Client: The target is an OmpA family protein from Variovorax.

Target sequence: MVLVDCSHFFAPHIASSTSIVLAEGALYYLKDSTELQPNDLVTLQSVACDAKATGNRVTLEGNASSDEKHPDQLSLRRAIDVKDRLIRHGVHSDQIAIAAYGVKRPTVSNELPEGRALNRVLFFSAGPVSSGECSKMIRSFPRT

Starting minibinder: MEFSEEIREKIARLFRENGLSVRIREINASSPPVRRQLQVTYIDEDGEEYRALLIDVEDGKILGFNFDSIKDPRAKEVFREAIRLVKAL

Folding the sequences together gives this model.
Amino acid sequence: MVLVDCSHFFAPHIASSTSIVLAEGALYYLKDSTELQPNDLVTLQSVACDAKATGNRVTLEGNASSDEKHPDQLSLRRAIDVKDRLIRHGVHSDQIAIAAYGVKRPTVSNELPEGRALNRVLFFSAGPVSSGECSKMIRSFPRT
Amino acid sequence: MEFSEEIREKIARLFRENGLSVRIREINASSPPVRRQLQVTYIDEDGEEYRALLIDVEDGKILGFNFDSIKDPRAKEVFREAIRLVKAL
Repeated sequence: MVLVDCSHFFAPHIASSTSIVLAEGALYYLKDSTELQPNDLVTLQSVACDAKATGNRVTLEGNASSDEKHPDQLSLRRAIDVKDRLIRHGVHSDQIAIAAYGVKRPTVSNELPEGRALNRVLFFSAGPVSSGECSKMIRSFPRT
Repeated sequence: MEFSEEIREKIARLFRENGLSVRIREINASSPPVRRQLQVTYIDEDGEEYRALLIDVEDGKILGFNFDSIKDPRAKEVFREAIRLVKAL
């Protein structure tokens, strides 16, 4: 039974010792945009590689700043875009949960431009999801 | 011990000593405005999460905080102490 737990853990983790460096990460957006920067695309490839190797769940939490148009839709589009990219890289859709908060969960105050820039963000994580973290997630895609 | 781990341990101890639940996550980004940050999330007795404090762990600056929606004044005071603790580093 050693090959069930120890082999899997050592092989993927050691072979990609730096690949999980962004297991908990953020993707930042320009105002009113869902466009990802080139480094974000590389990051998502690493996230996808790790999710395929481990089978871990990936959570995606879309957000918007108070000065963005249609922030509920925008935060959802950010999460769906990232989910679609992970699926195109071979992650199973049932491994991915999304949530979209619009402006309802600002990471910092929206009063200053620097804060608004930090609120234009998608957070992602891989691994076991606590019940508290999942309580408000959108686990299915009603429109897919 | 790495600077981010020192911050994490000090904050975790502070919340634990006050009997409060907190999740502390290192968040990495490949693009501006911040590369590495600690996200401090308070978890109340009902399991509601409040992302209340962000810290840039490369220079120890408080990026921002938002705990006005937290109802428990004890939790708010512990966050204020966490901010003082980080600024003292």

Consultant: Every gain, loss and neutral result here, like every structure, is computed rather than measured.

Client: What does F to M at position 65, in the binder's fourth strand, do?

Consultant: It is predicted to be tolerated, scoring about level with the start. F65 only grazes target V108 and S109, and M65 has no lasting contact, so there may be little to lose. The binder shifts, and its V34 trades target Y28 for L118. The starting sequence remains the working design.

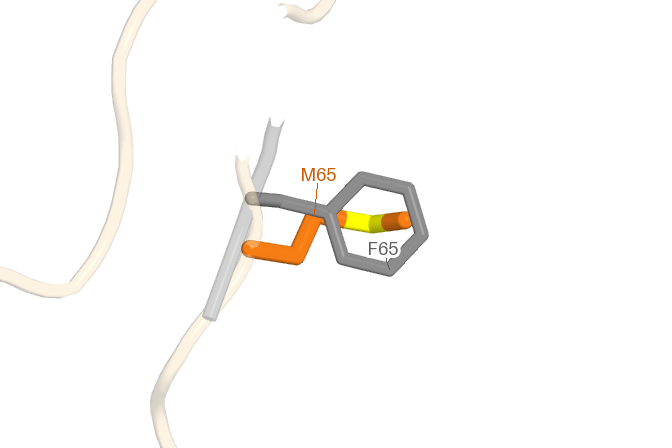
F to M at position 65, old side chain gray and new orange; target residues, blue in other close-ups, are too distant to appear. Throughout, dashed lines are the polar contacts of just the one model drawn; the text goes by what most predictions agree on, which may be fewer bonds.

Client: What about three strand changes: N to K at position 28, E to Q at 49 and L to F at 63?

Consultant: Predicted affinity is lower. Binder N28 rests against target L22 and pairs its backbone with E24 and A26, whereas K28 merely brushes A26. In the shifted binder, Q49 hydrogen-bonds to target E133 and the R105 backbone, and position 63 stays peripheral. The lost strand pairing may outweigh the new bonds, though no change is tested alone.

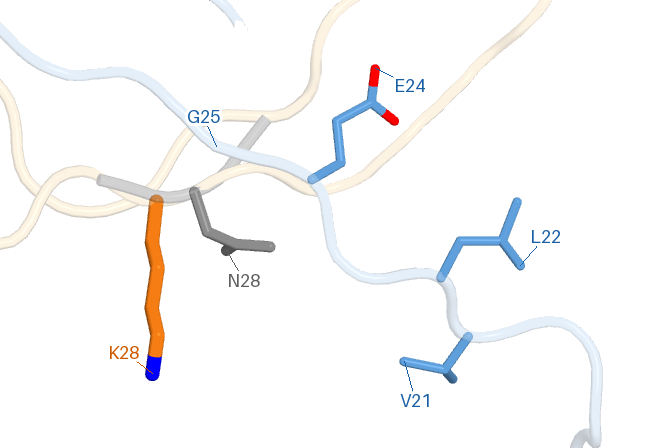
N to K at position 28, with target V21, L22, E24 and G25.

Client: And N to D at position 28, S to P at 30 and Y to H at 50?

Consultant: This variant scores above the start and becomes the working design. D28 preserves the backbone pairing. In the following loop, P30 gives up serine's hydrogen bond to target T43, keeps the backbone bond to N39, and nestles against target L27, N39, D40 and T43. Position 50 stays off the interface, while binder F65 gains a backbone bond with target S109. Proline may stiffen the loop while adding contact surface, but the credit cannot be divided.

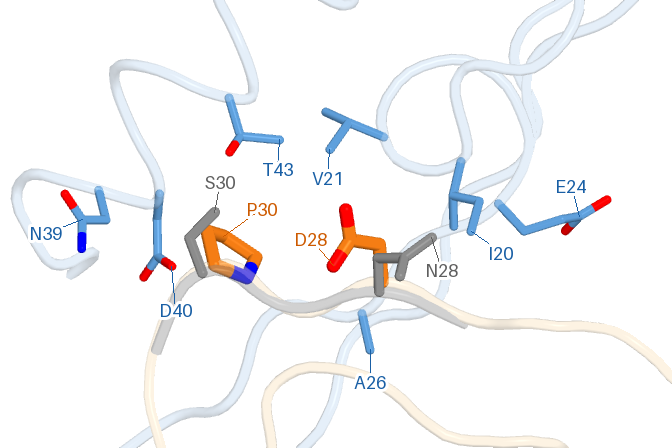
S to P at position 30 and N to D at 28, with target E24, A26, N39, D40 and T43.

Client: How does F to I at position 65 fare?

Consultant: It is predicted to be severely damaging. F65 pairs with the backbone of target S109, but with isoleucine the binder cannot be placed reliably. Branching close to the backbone might disturb that pairing, although there are no new contacts to check this against.

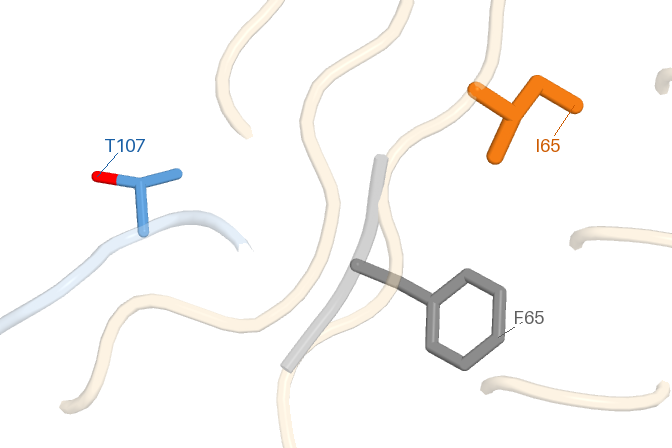
F to I at position 65, overlaid on the earlier pose, with target T107.

Client: What happens with I to N at position 27 and Q to G at 37, in the first and second strands?

Consultant: Predicted affinity is far lower, and no dependable binding arrangement emerges. Binder I27 lies against target E24, G25 and A26, and binder Q37 hydrogen-bonds to target Y28. Asparagine makes a nonpolar contact polar, and glycine removes a side chain and can loosen a strand. Either could be responsible.

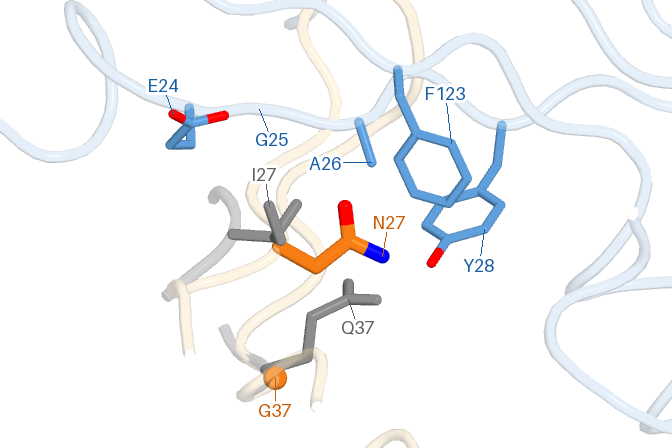
I to N at position 27 and Q to G at 37, overlaid on the earlier pose, with target E24, G25, A26, Y28 and F123.

Client: How about S to G at position 31, R to L at 36 and L to D at 54?

Consultant: Together they are expected to reduce affinity sharply, leaving the placement uncertain. In the working design's loop, S31 touches target Q37 and hydrogen-bonds to D40, while R36 has no stable partner. Binder L54, on the third strand, sits against target T107, V108 and L118. Burying a charge in that largely nonpolar patch is plausibly costly, as is losing the serine hydroxyl.

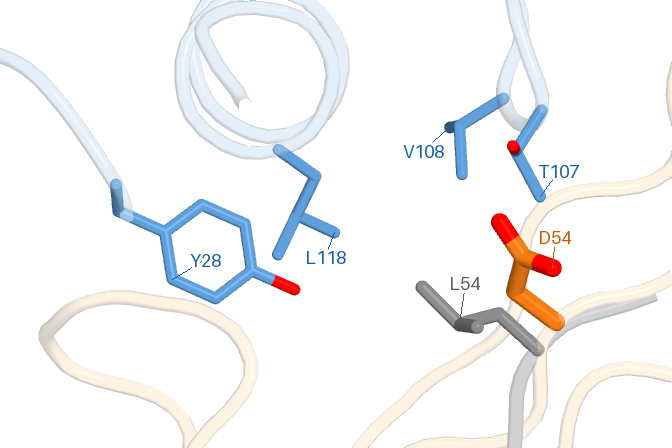
L to D at position 54, overlaid on the earlier pose, with target Y28, T107, V108 and L118.

Client: And Q to H at position 37 alone?

Consultant: Predicted affinity is higher, so H37 joins the working design. Like glutamine, histidine hydrogen-bonds to target Y28, but it also packs against it, which suggests that a polar ring suits this tyrosine. Elsewhere, binder V34 reaches target L118, and binder R51 gains hydrogen bonds to target N63 and the R105 backbone.

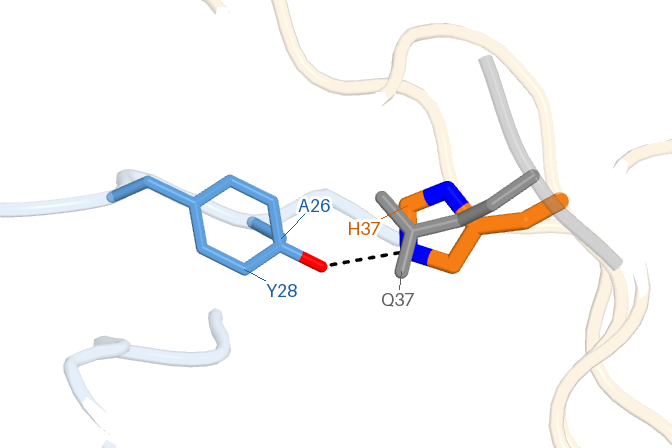
Q to H at position 37, with target A26 and Y28.

Client: What about I to V at position 24, H to F at 37 and Q to N at 39?

Consultant: That variant scores below the working design. F37 contacts target Y28 and F123 but cannot form histidine's hydrogen bond, and binder R51 loses its new bonds too. Binder position 24 stays off the target and 39 remains marginal. I suspect that a ring alone is insufficient at 37, though the other changes may contribute.

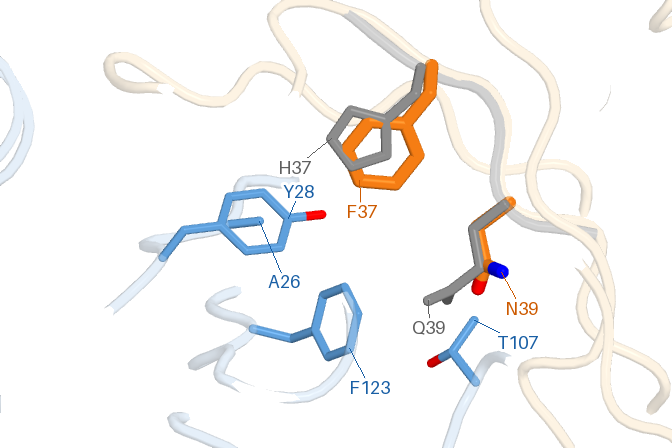
H to F at position 37 and Q to N at 39, with target A26, Y28, T107 and F123.

Client: What does E to L at position 26, in the first strand, do?

Consultant: It is expected to reduce affinity. Both residues only skim target E24, so the local contacts do not explain it. The binder does shift, separating its I27 from target F123 and its P33 from target L118, and breaking its R51 bond to target N63.

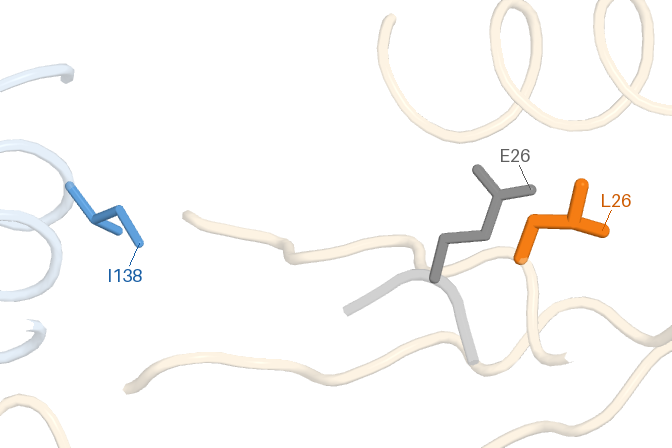
E to L at position 26, with target I138.

Client: Suppose we combine P to A at position 30, S to F at 31 and F to V at 65?

Consultant: The combination scores far below the working design, with no trustworthy model of the complex. Alanine removes the ring that fits against target L27, N39, D40 and T43. Phenylalanine puts bulk where a hydroxyl bonds to target D40, and valine, like isoleucine, branches beside the backbone that pairs with target S109. Any of these might do the harm.

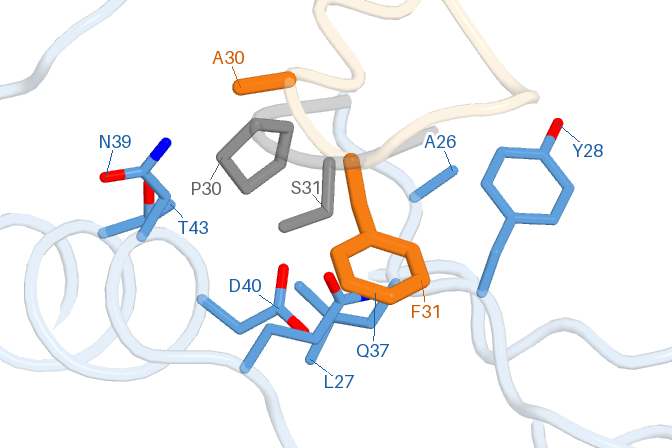
P to A at position 30 and S to F at 31, overlaid on the earlier pose, with target L27, Q37, N39, D40 and T43.

Client: And E to Y at position 5, D to F at 28 and A to S at 29?

Consultant: Predicted affinity is lower. Position 5, in the binder's first helix, stays clear of the target, and F28 retains the backbone pairing. S29 keeps alanine's contacts with target A26 and Y28 and adds a hydrogen bond to the A26 backbone. Binder V34 loses target L118, but otherwise the contacts offer little explanation.

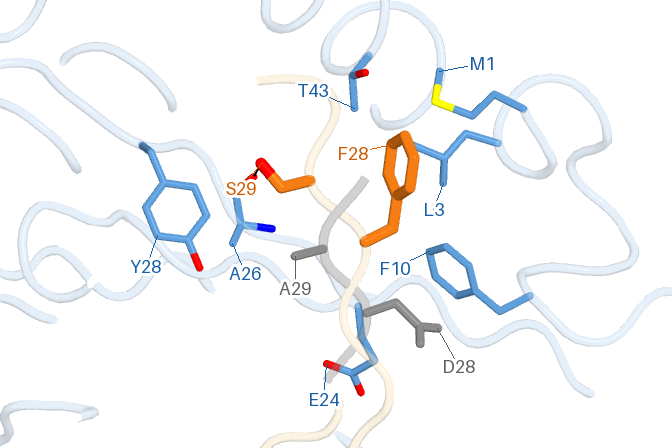
D to F at position 28 and A to S at 29, with target residues including E24, A26 and Y28.

Client: How does F to Y at position 65 compare?

Consultant: Here it is predicted to be highly damaging. The backbone bond with target S109 survives, but the binder moves: its I27 leaves target E24, and its R51 loses the hydrogen bonds to target N63 and R105. The cost may come from this repositioning, though why an added hydroxyl causes it is unclear.

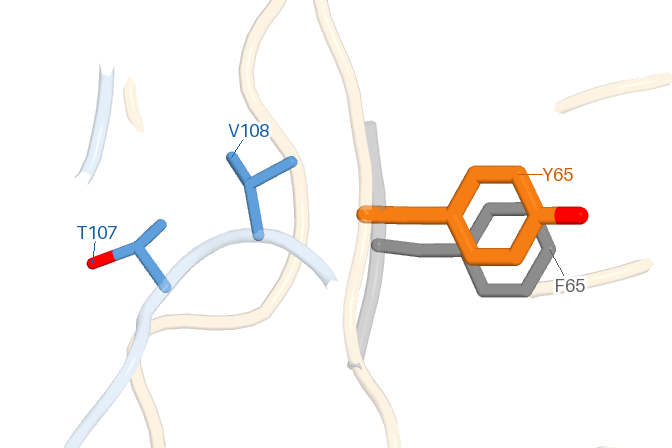
F to Y at position 65, with target T107 and V108.

Client: What of A to P at position 29, P to D at 33 and F to L at 65?

Consultant: They are expected to reduce affinity greatly, and the binder finds no convincing position. Its loop residues A29 and P33 both lean on target Y28, also touching A26 and L118 respectively. Moving a proline could reshape that loop, and aspartate brings charge to a hydrophobic contact. The effect of L65 on the pairing with target S109 cannot be separated out.

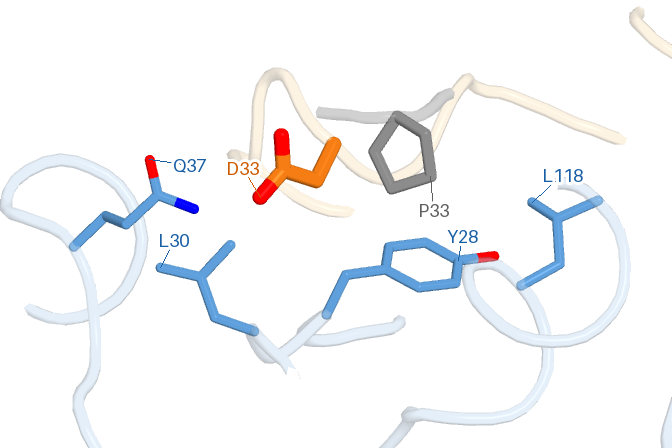
P to D at position 33, overlaid on the earlier pose, with target Y28, L30, Q37 and L118.

Client: And V to I at position 22, L to R at 54 and G to D at 64?

Consultant: Predicted affinity is much lower, again without a reliable complex. Binder V22 has no persistent contact, and G64 only grazes target V108, while L54 covers target T107, V108 and L118. Variants with either charge at 54 now fare badly, consistent with a need for nonpolar packing, although both carry other changes.

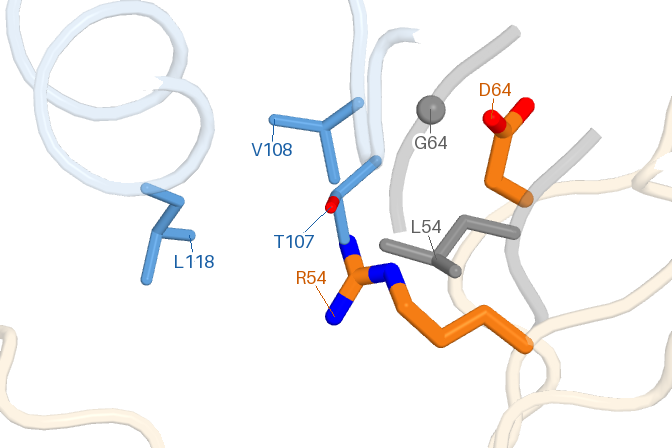
L to R at position 54 and G to D at 64, with target T107, V108 and L118.

Client: What about E to L at position 26, I to L at 27 and D to N at 46?

Consultant: This set is predicted to be advantageous, and all three enter the working design. Binder L27 keeps isoleucine's contacts with target E24, G25 and F123, though not A26. L26 still skims target E24, and loop position 46 stays out of contact. Binder Q39 now meets target F123, while binder A29 and P33 release target Y28. Since L26 alone scores lower, its companions presumably compensate, perhaps by reseating the strand.

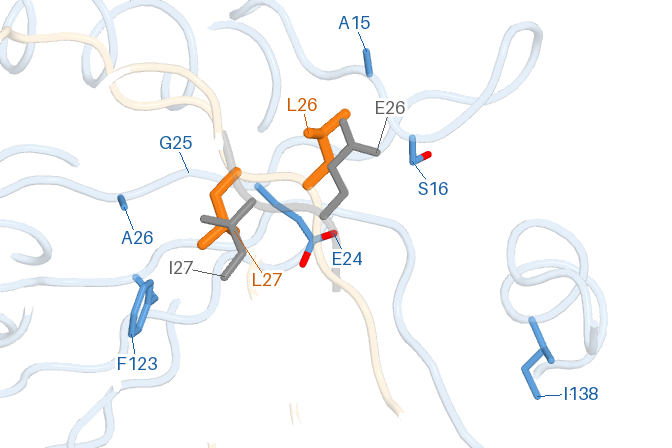
I to L at position 27 and E to L at 26, with target E24, G25, A26, F123 and I138.

Client: And Q to L at position 39 with F to Y at 65?

Consultant: The pair is expected to enhance affinity and is carried into the working design. L39, on the second strand, presses on target F123 as glutamine does, and a nonpolar side chain probably matches that ring better. Y65 keeps the backbone bond with target S109. Tyrosine scores very poorly in the earlier setting, so its effect seems to depend on the surrounding sequence. Neither change is isolated here.

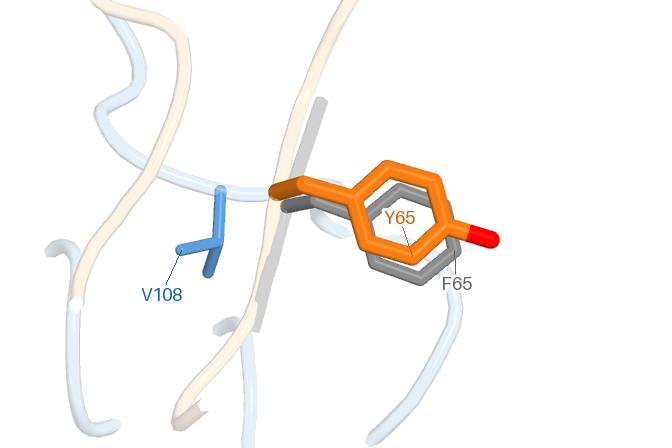
F to Y at position 65, with target V108.

Client: How about D to L at position 28, T to E at 41 and D to N at 72?

Consultant: Predicted affinity is about unchanged, and the working design stands. L28 pairs with target E24 and A26 just as aspartate does, through the backbone, which may explain the tolerance. Binder positions 41 and 72 remain off the interface. Binder R23 gains a salt bridge to target E24, while binder S31 and V34 lose some packing.

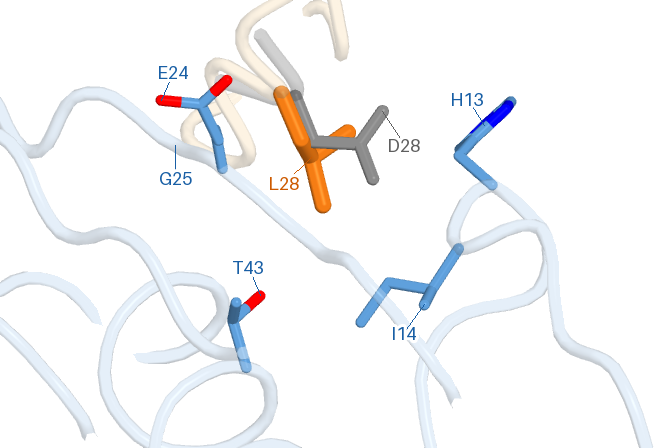
D to L at position 28, with target H13, I14, E24, G25 and T43.

Client: What does I to V at position 24 do by itself?

Consultant: It is predicted to be neutral and is not kept. Neither side chain at this first-strand position engages the target. That points to positions 37 and 39 as the likelier source of the loss in the earlier variant containing V24.

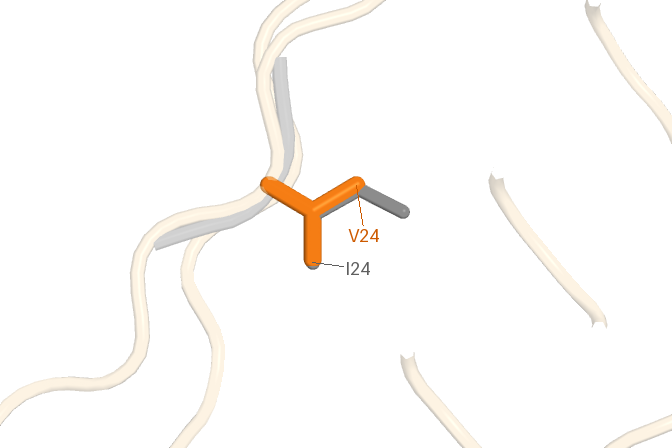
I to V at position 24, with no target residue near enough to draw.

Client: Which design is best overall, and what does this target want?

Consultant: The current working design is best, with a confidently modelled interface and predicted affinity far above the start. It carries L26, L27, D28, P30, H37, L39, N46, H50 and Y65.

Its sequence: MEFSEEIREKIARLFRENGLSVRIRLLDAPSPPVRRHLLVTYIDENGEEHRALLIDVEDGKILGYNFDSIKDPRAKEVFREAIRLVKAL

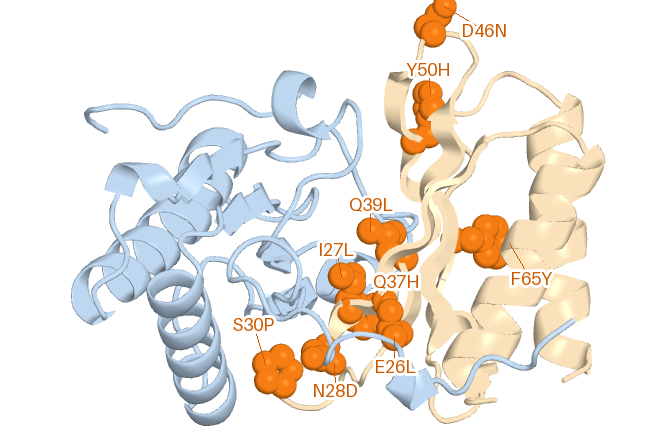
The whole final complex, target pale blue and binder pale orange, with side chains that differ from the start as orange spheres.

The predictions favor backbone pairing from binder position 28 to target E24 and A26, and from binder 65 to target S109. Aspartate or leucine can serve at 28, while the variants with lysine or phenylalanine score lower. At 65, the leading designs have an aromatic residue, with tyrosine depending on context.

They also favor nonpolar side chains at binder 27 and 39 against target F123, and at binder 54 against target T107, V108 and L118. In the binder's loop, proline at 30 fits beside target N39 and T43, and a small hydrogen-bond donor at 31 meets target D40. Target Y28 is best served by histidine at binder 37, which both packs and hydrogen-bonds, with V34 alongside. Binder R25 and R51 complement the acidic target E24 and E61, and binder N66 bonds to the target P106 backbone, though no variant changes them.

The predictions argue against charge at 54, isoleucine or valine at 65, a polar residue at 27, losing the hydrogen bond at 37, and disrupting the loop from 29 to 33. Most of those warnings rest on combined changes, and positions 26 and 65 show that a change predicted to be damaging alone can still belong to a higher-scoring design.